# Reshaping a minibinder against NusG

The starting design is an 80-residue minibinder with four helices, modelled against the transcription antitermination protein NusG from Clostridia. Every structure and change in binding described here is a computer prediction, and none has been observed in an experiment.

Target sequence: MMNIKWYVLYVNTGQEHAVAEQLRHRGFDAVVPIENKLIRSKGKWITQPHILFDGYVFVRMDYEWSKYYVFKGIPHIIRLLGGGTSPIPLTDKESEFILTLSELLKTPSVLKFTDDGYETVSGFLAENKDKIVKVQKRYKKATVKITLASEPTELTVSFTEQMPEQTAD

Starting design: DGVEFDFEENERKLRKLLKELEGKSADEVMRRVREFLRKYKNHGKFLILAILARRLVDKHPKWKDSPEFKKASEKLFNIQ

This is the structural model for those sequences.
């Protein structure tokens, strides 16, 4: 019977994508969660990928000792979280949150501004509209208030603007 | 961030903390664990340490069969 779980590899900062690629070449399901942030470049807004958890790579596998020895052969892997003897898998809730957050942040949220406010159209901000505490239209950023491990924290994310009306062509 | 992070040192500190808390209530243990985690501002480091802390509590010989501790440790990775 297979016992497939998500595990965490601690890797050299800056080597996350390289390690994930090496793992995929060896048949592992590896993920480096990212957020595509909006930045201003040459008068335009462009997206730029940002690693959500620098220094970490997430691997889905049915763990056994043989896989630990594969990891030791890959450059830039520092350790498997919990060690090779008894590595610490993510719970289903933990992995669901991490992967869902990454998926929602791959595409900036979409807001539509009106005369008296805004509407959440899609993305992370639409999924969390009741938690929005600040919207900065000029900077294309919105802040949500969440609680992680019983500690309040704020997460600031990018959005794009849906224009309110179109003229007939 | 500007904060130095040593995973192995923090794992050792967490194990020491949990040993000191043997005999305490689930609420007191979790209060002390959250206090320890609060020292880290970067949400990536905070999340990884919370995952480690949850597993260390879940595996602790005195608490691993306690429904109270299992319920409490699950809250370490709770979104509200």
């Amino acid at each position: 019977m297979m016992n497939i779980k998500w595990y965490v590899l601690y890797v050299n900062t800056g080597q996350e994508h390289a390690v994930a690629e090496q793992l995929r070449h060896r048949g592992f399901d590896a993920v480096v969660p990212i957020e595509n942030k909006l930045i201003r470049s040459k008068g335009k807004w462009i997206t730029q990928p940002h690693i959500l958890f620098d220094g970490y790579v997430f691997v889905r596998m049915d763990y056994e000792w043989s896989k630990y020895y594969v990891f030791k052969g890959i450059p830039h892997i520092i350790r498997l979280l919990g060690g090779g003897t008894s590595p610490i898998p993510l719970t289903d809730k933990e992995s669901e949150f991490i992967l869902t957050l990454s998926e929602l942040l791959k595409t900036p949220s979409v807001l539509k501004f009106t005369d008296d406010g805004y509407e959440t159209v899609s993305g992370f901000l639409a999924e969390n509209k009741d938690k929005i505490v600040k919207v900065q239209k000029r900077y294309k950023k919105a802040t949500v208030k969440i609680t992680l491990a019983s500690e309040p924290t704020e997460l600031t994310v990018s959005f794009t603007e849906q224009m309110p009306e179109q003229t007939a062509d | 961030d500007g904060v130095e992070f040593d995973f192995e040192e923090n794992e050792r500190k967490l194990r020491k903390l949990l040993k000191e808390l043997e005999g305490k209530s689930a609420d007191e243990v979790m209060r002390r664990v959250r206090e320890f985690l609060r020292k880290y501002k970067n949400h990536g480091k905070f999340l990884i340490l919370a995952i480690l802390a949850r597993r260390l509590v879940d595996k602790h010989p005195k608490w691993k069969d306690s429904p109270e501790f299992k319920k409490a440790s699950e809250k370490l990775f709770n979104i509200q």

Helix 3 lies at the centre of the interface, where the binder's Phe46, Leu47, Ile48 and Ile51 cover a hydrophobic patch that includes the target's Phe53, Tyr56, Leu90, Phe97 and Leu148. Salt bridges surround it: helix 1 pairs with target Arg79, helix 2 with target Glu151, and helix 3 with target Glu94. The end of helix 4 and the tail hydrogen-bond to the target's backbone at Ala149 and Thr147.

Each trial modifies the best design so far, the incumbent, and is compared with it. All changes are in the binder.

## Trial 1: R34W and R38S

With R34W and R38S, the design is expected to be a weaker binder. Both arginines sit on helix 2, where Arg34 rests against target Ser150 and Arg38 forms a salt bridge with target Glu151. The variant cannot be placed reliably, so its contacts are unknown, but removing positive charge beside a glutamate is a plausible cost.

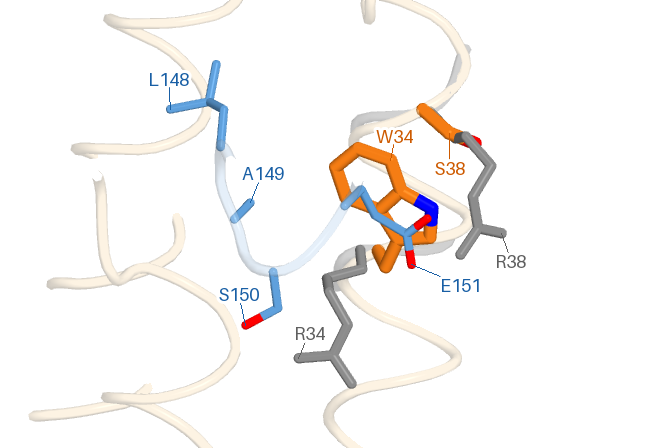
R34W and R38S near target Ser150 and Glu151, with old side chains in gray, new ones in orange and target residues in blue. The close-ups each come from a single predicted structure, whose polar contacts are dashed; a bond that most other predictions lack is treated as absent in the text.

## Trial 2: I48P and I79L

The pair I48P and I79L is predicted to be severely damaging. In the incumbent, Ile48 touches target Tyr56, while Ile79 in the tail meets target Phe97 and Leu148. The variant's position on the target is uncertain. Proline lacks the backbone NH that a helix needs and may distort helix 3, although the tail change could also contribute.

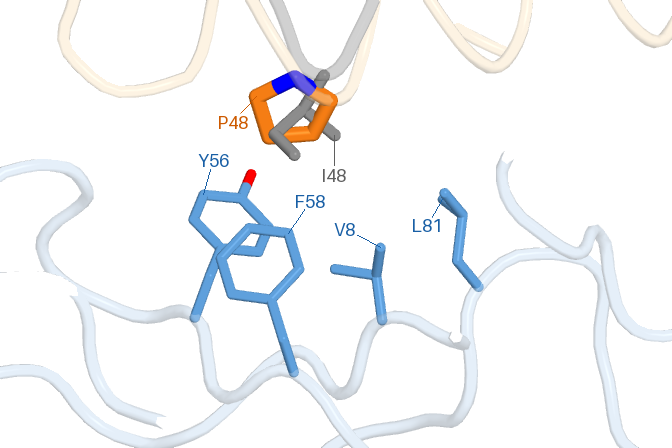
I48P, laid onto the earlier design's pose, beside target Val8, Tyr56, Phe58 and Leu81.

## Trial 3: N78A and Q80V

N78A and Q80V yield what is expected to be a much stronger binder, which becomes the incumbent. In the tail, Ala78 only grazes the target, as Asn78 did. Val80 keeps the backbone hydrogen bond to target Thr147 but loses the glutamine's packing there.

These local contacts do not explain the gain. Farther away, some contacts disappear, while the binder's Arg34 acquires a salt bridge to target Glu151 and a hydrogen bond to the backbone of Ser150. The binder may be settling differently against that loop.

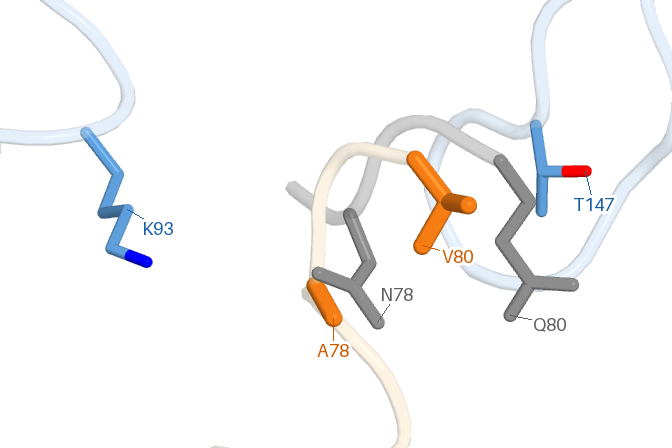
N78A and Q80V with target Lys93 and Thr147.

## Trial 4: R55A and D58E

R55A and D58E are predicted to be tolerated, with no clear benefit, so the incumbent stays. On helix 3, Ala55 still touches target Ile88 but gives up the arginine's hydrogen bonds to target Ser86 and Pro87. Neither acid at position 58 makes a lasting contact. The lost bonds may be dispensable, or offset by a new one from the binder's Lys59 to the backbone of target Pro87.

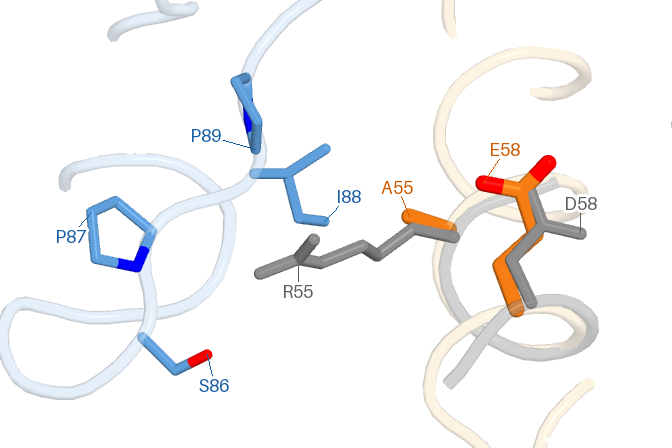
R55A and D58E alongside the target loop from Ser86 to Pro89.

## Trial 5: R34L and G44F

A much weaker binder is expected from R34L and G44F. Leu34 touches target Ala149 but cannot reproduce the arginine's polar bonds to Ser150 and Glu151. In the loop before helix 3, where glycine made little contact, Phe44 nestles against target Leu52, Phe53, Leu101 and Leu155. That extra packing may be outweighed by the lost bonds, or the loop may need a more flexible residue.

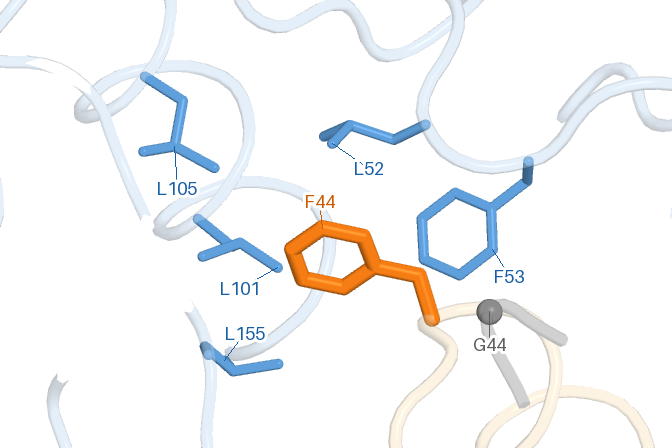
G44F among target Leu52, Phe53, Leu101, Leu105 and Leu155.

## Trial 6: E11Q and I48L

Together, E11Q and I48L are predicted to be highly damaging. Glu11 on helix 1 only brushes target Arg79 in this incumbent, and Gln11 has no regular partner. Leu48 meets the same target rings as isoleucine: Phe53, Tyr56 and Phe58. The contacts leave so large a drop unexplained, though leucine's different branching could fit those rings less well.

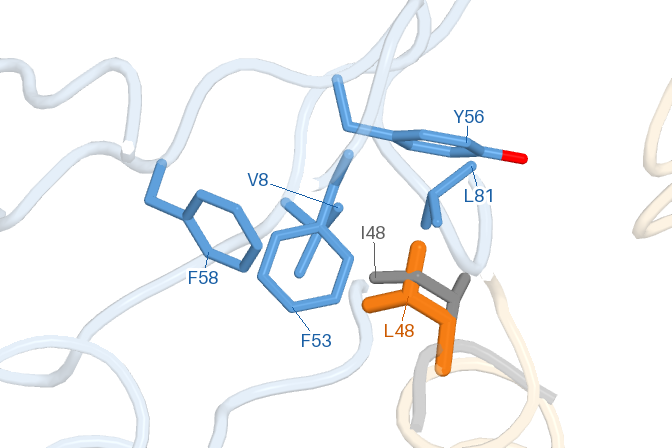
I48L facing target Phe53, Tyr56 and Phe58.

## Trial 7: R34T and K41V

The variant carrying R34T and K41V is expected to be a far weaker binder. Thr34 still touches target Glu151, but without the salt bridge or the hydrogen bond to target Ser150. In the loop after helix 2, Val41 scarcely reaches that glutamate, which Lys41 lay against. Both changes shorten a side chain and remove a positive charge, suggesting that this acidic spot prefers long, basic partners.

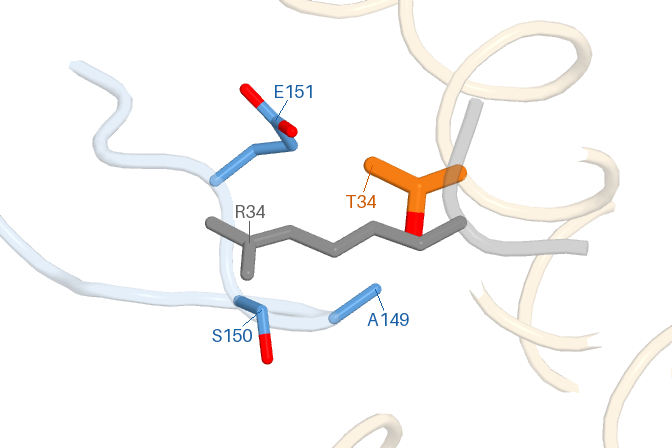
R34T next to target Ala149, Ser150 and Glu151.

## Trial 8: R34K and G44K

R34K with G44K is predicted to be roughly neutral, and neither is kept. Lys34 stays against target Ser150 and Glu151 without the arginine's polar bonds, while Lys44 adds a salt bridge to target Asp54. Lysine may be an adequate substitute at position 34, or the new bridge may mask a loss.

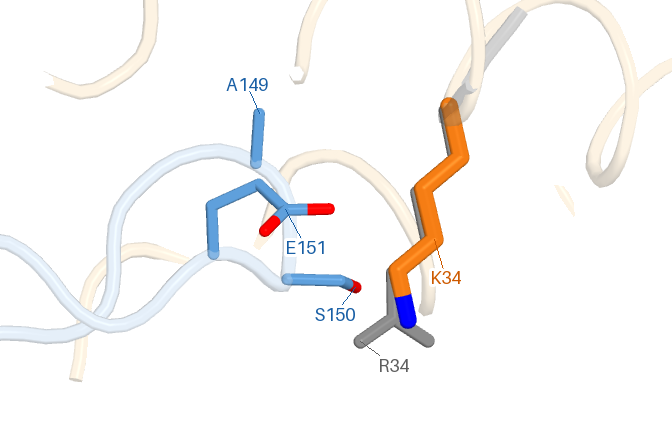
R34K at the target's Ala149 to Glu151 segment.

## Trial 9: F7I and K59Q

F7I and K59Q are predicted to be advantageous, and both join the incumbent. On helix 1, Phe7 lay against target Arg79 and Leu81, whereas the smaller Ile7 meets target Tyr10. Position 59 on helix 3 has no consistent contact as either lysine or glutamine. A better hydrophobic fit at position 7 is plausible, but neither change is tested alone.

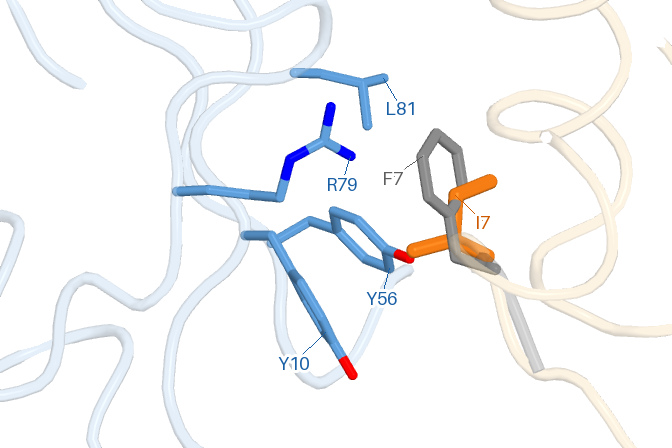
F7I amid target Tyr10, Tyr56, Arg79 and Leu81.

## Trial 10: R34E and I51E

Introducing R34E and I51E is predicted to be very damaging. No dependable pose emerges, so only the old contacts offer clues. Arg34 paired with target Glu151, which a glutamate would tend to repel. Ile51 sat against target Leu90 and Glu94, where an acid would face both a hydrophobic surface and another negative charge.

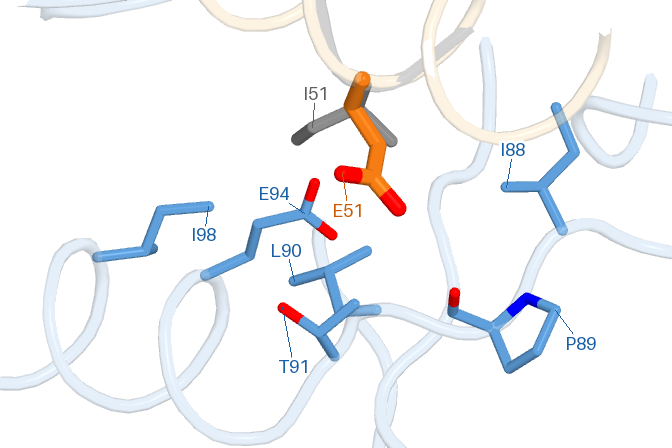
I51E, superimposed on the earlier design's pose, near target Leu90, Glu94 and Ile98.

## Trial 11: E11K and L76F

Predicted binding is about the same after E11K and L76F, leaving the incumbent in place. Lys11 loses the glutamate's salt bridge to target Arg79. On helix 4, Phe76 preserves the backbone's hydrogen bonds to target Ser150 and adds packing against it and Ala149. Either both effects are small or they cancel.

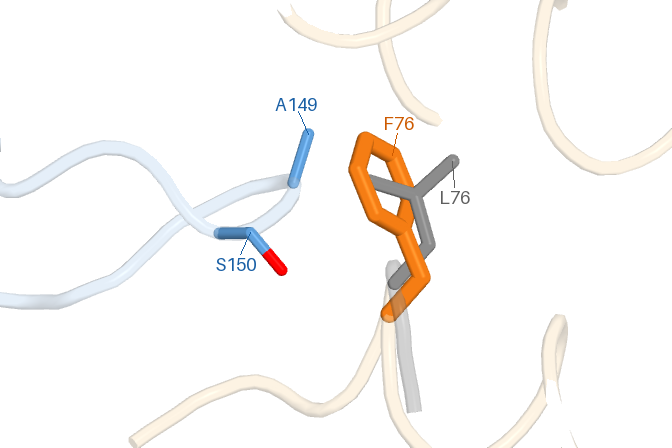
L76F beside target Ala149 and Ser150.

## Trial 12: R34A and I48L

R34A and I48L are expected to make a weaker binder. Ala34 hardly reaches target Glu151 and loses the arginine's salt bridge and hydrogen bond. Leu48 again retains target Phe53, Tyr56 and Phe58 as neighbours. The missing arginine is the visible loss, but both variants containing I48L fare poorly, so leucine remains a suspect.

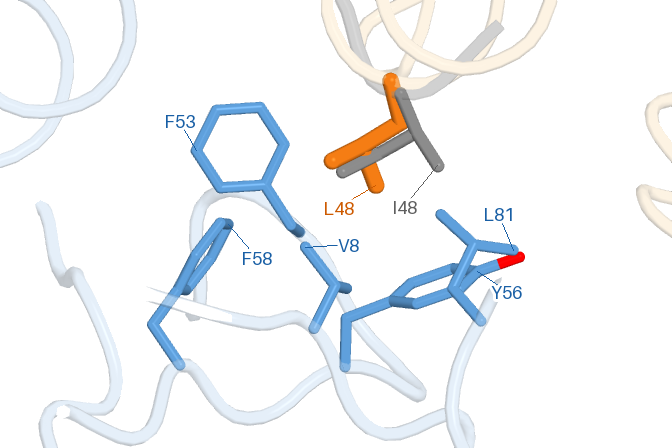
I48L with target Val8, Phe53, Tyr56, Phe58 and Leu81.

## Trial 13: E8R and F46W

The prediction for E8R and F46W is a much weaker binder. On helix 1, Glu8 lightly touched target Arg79. Arg8 gains a hydrogen bond to the backbone of target Ile78 but brings a positive charge close to that arginine. Trp46 keeps the phenylalanine's contacts with target Leu148 and Ala149 but loses Glu151, against which the binder's Arg38 and Lys41 also stop packing. Charge repulsion and an oversized ring could both be responsible.

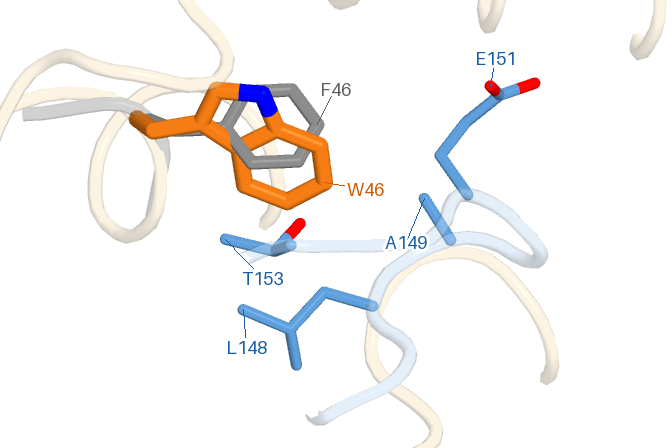
F46W near target Leu148, Ala149, Glu151 and Thr153.

## Trial 14: R54N and R55Y

On helix 3, R54N and R55Y are predicted to be strongly damaging. Arg54 formed a salt bridge with target Glu94, touched Thr91 and hydrogen-bonded to the backbone of Pro89. The shorter, neutral Asn54 manages only a hydrogen bond to that glutamate. Tyr55 keeps contact with target Ile88 and Pro89 but drops the bond to Ser86. Since trial 4 tolerates losing Arg55, the likelier causes are the loss of Arg54 or tyrosine's bulk.

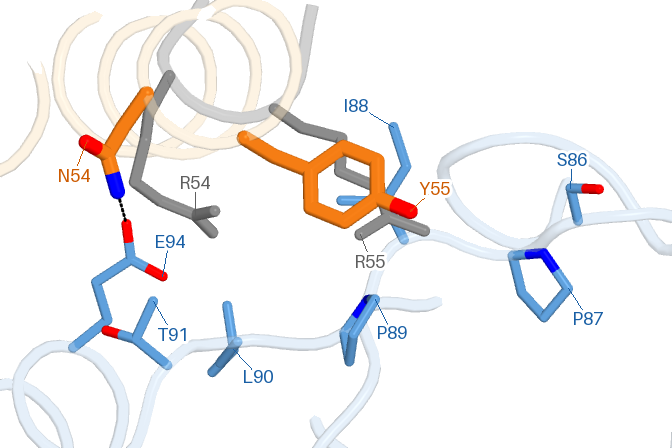
R54N and R55Y along target Ser86 to Thr91, with Glu94.

## Trial 15: F46W and I48M

Combining F46W with I48M is expected to give a far weaker binder. Trp46 again loses contact with target Glu151, and the binder's Arg34 loses its polar bonds nearby. Met48 keeps target Tyr56 and Phe58 but trades Phe53 for Val8. Both replacements are hydrophobic, which suggests that shape matters here as well as greasiness.

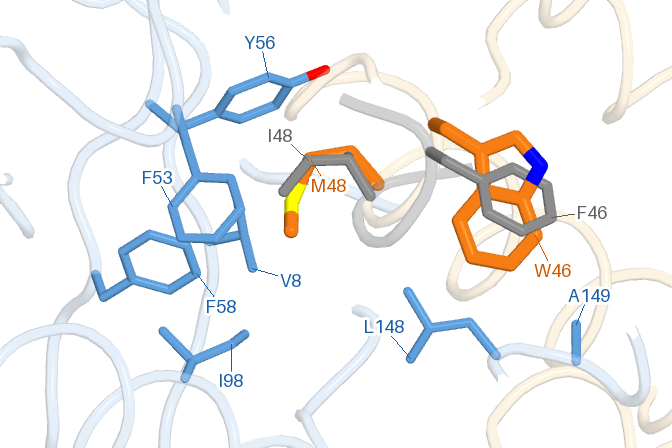
F46W and I48M with target Val8, Phe53, Tyr56, Phe58, Leu148 and Ala149.

## Trial 16: R55G and V80Q

With R55G and V80Q, the design is expected to be a stronger binder and becomes the incumbent. Gly55 sheds the arginine's contacts with target Ser86 and Pro89 and only skims Ile88. Gln80, the starting residue, makes the same backbone bond to target Thr147 as valine.

Neither site explains the improvement directly. The new contacts are on helix 1, where Ile7 reaches target Tyr56 and Leu81, and Glu8 meets target Tyr10. Removing a long side chain may let that helix settle closer, though the two changes cannot be separated.

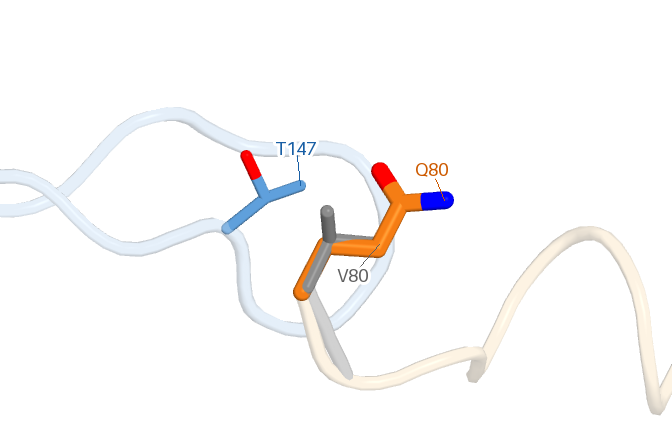
V80Q beside target Thr147.

## The resulting design

The best design overall comes from trial 16. It differs from the start by F7I, R55G, K59Q and N78A, has a confidently modelled interface, and is expected to be a much stronger binder.

Final design: DGVEFDIEENERKLRKLLKELEGKSADEVMRRVREFLRKYKNHGKFLILAILARGLVDQHPKWKDSPEFKKASEKLFAIQ

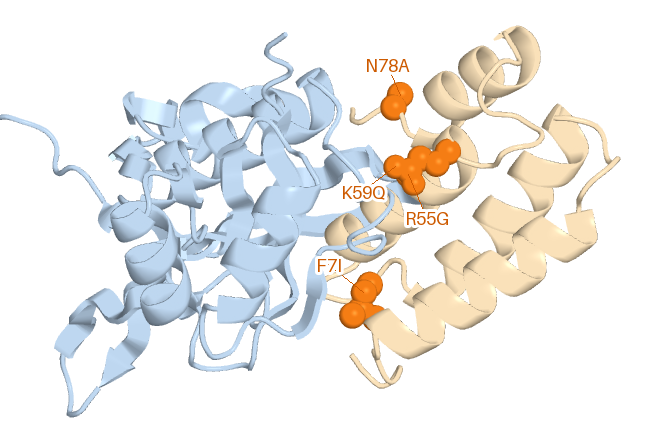
The whole final complex, with the target in pale blue, the binder in pale orange and side chains that differ from the start as orange spheres.

## What this target wants

The predictions favor a closely fitted hydrophobic face on helix 3: Phe46 against target Leu148 and Ala149, Leu47 against target Phe53 and Phe97, Ile48 among the target's aromatic rings, and Ile51 against target Leu90.

Around that core, they favor long, basic side chains facing the target's acids. The binder's Arg34, Arg38 and Lys41 gather at target Glu151, and its Arg54 pairs with target Glu94. Helix 1 offers a compact hydrophobic residue at position 7 and glutamates toward target Arg79, although Glu11 appears replaceable. Binder positions 76 and 80 hydrogen-bond through their backbones and accept different side chains, while 55 and 78 can be small.

Because the changes come in pairs, individual warnings are inferences. Still, the predictions argue against tryptophan at binder position 46; proline, leucine or methionine at 48; an acid at 34 or 51; arginine at 8; and stripping positive charge from the side chains facing target Glu151 and Glu94.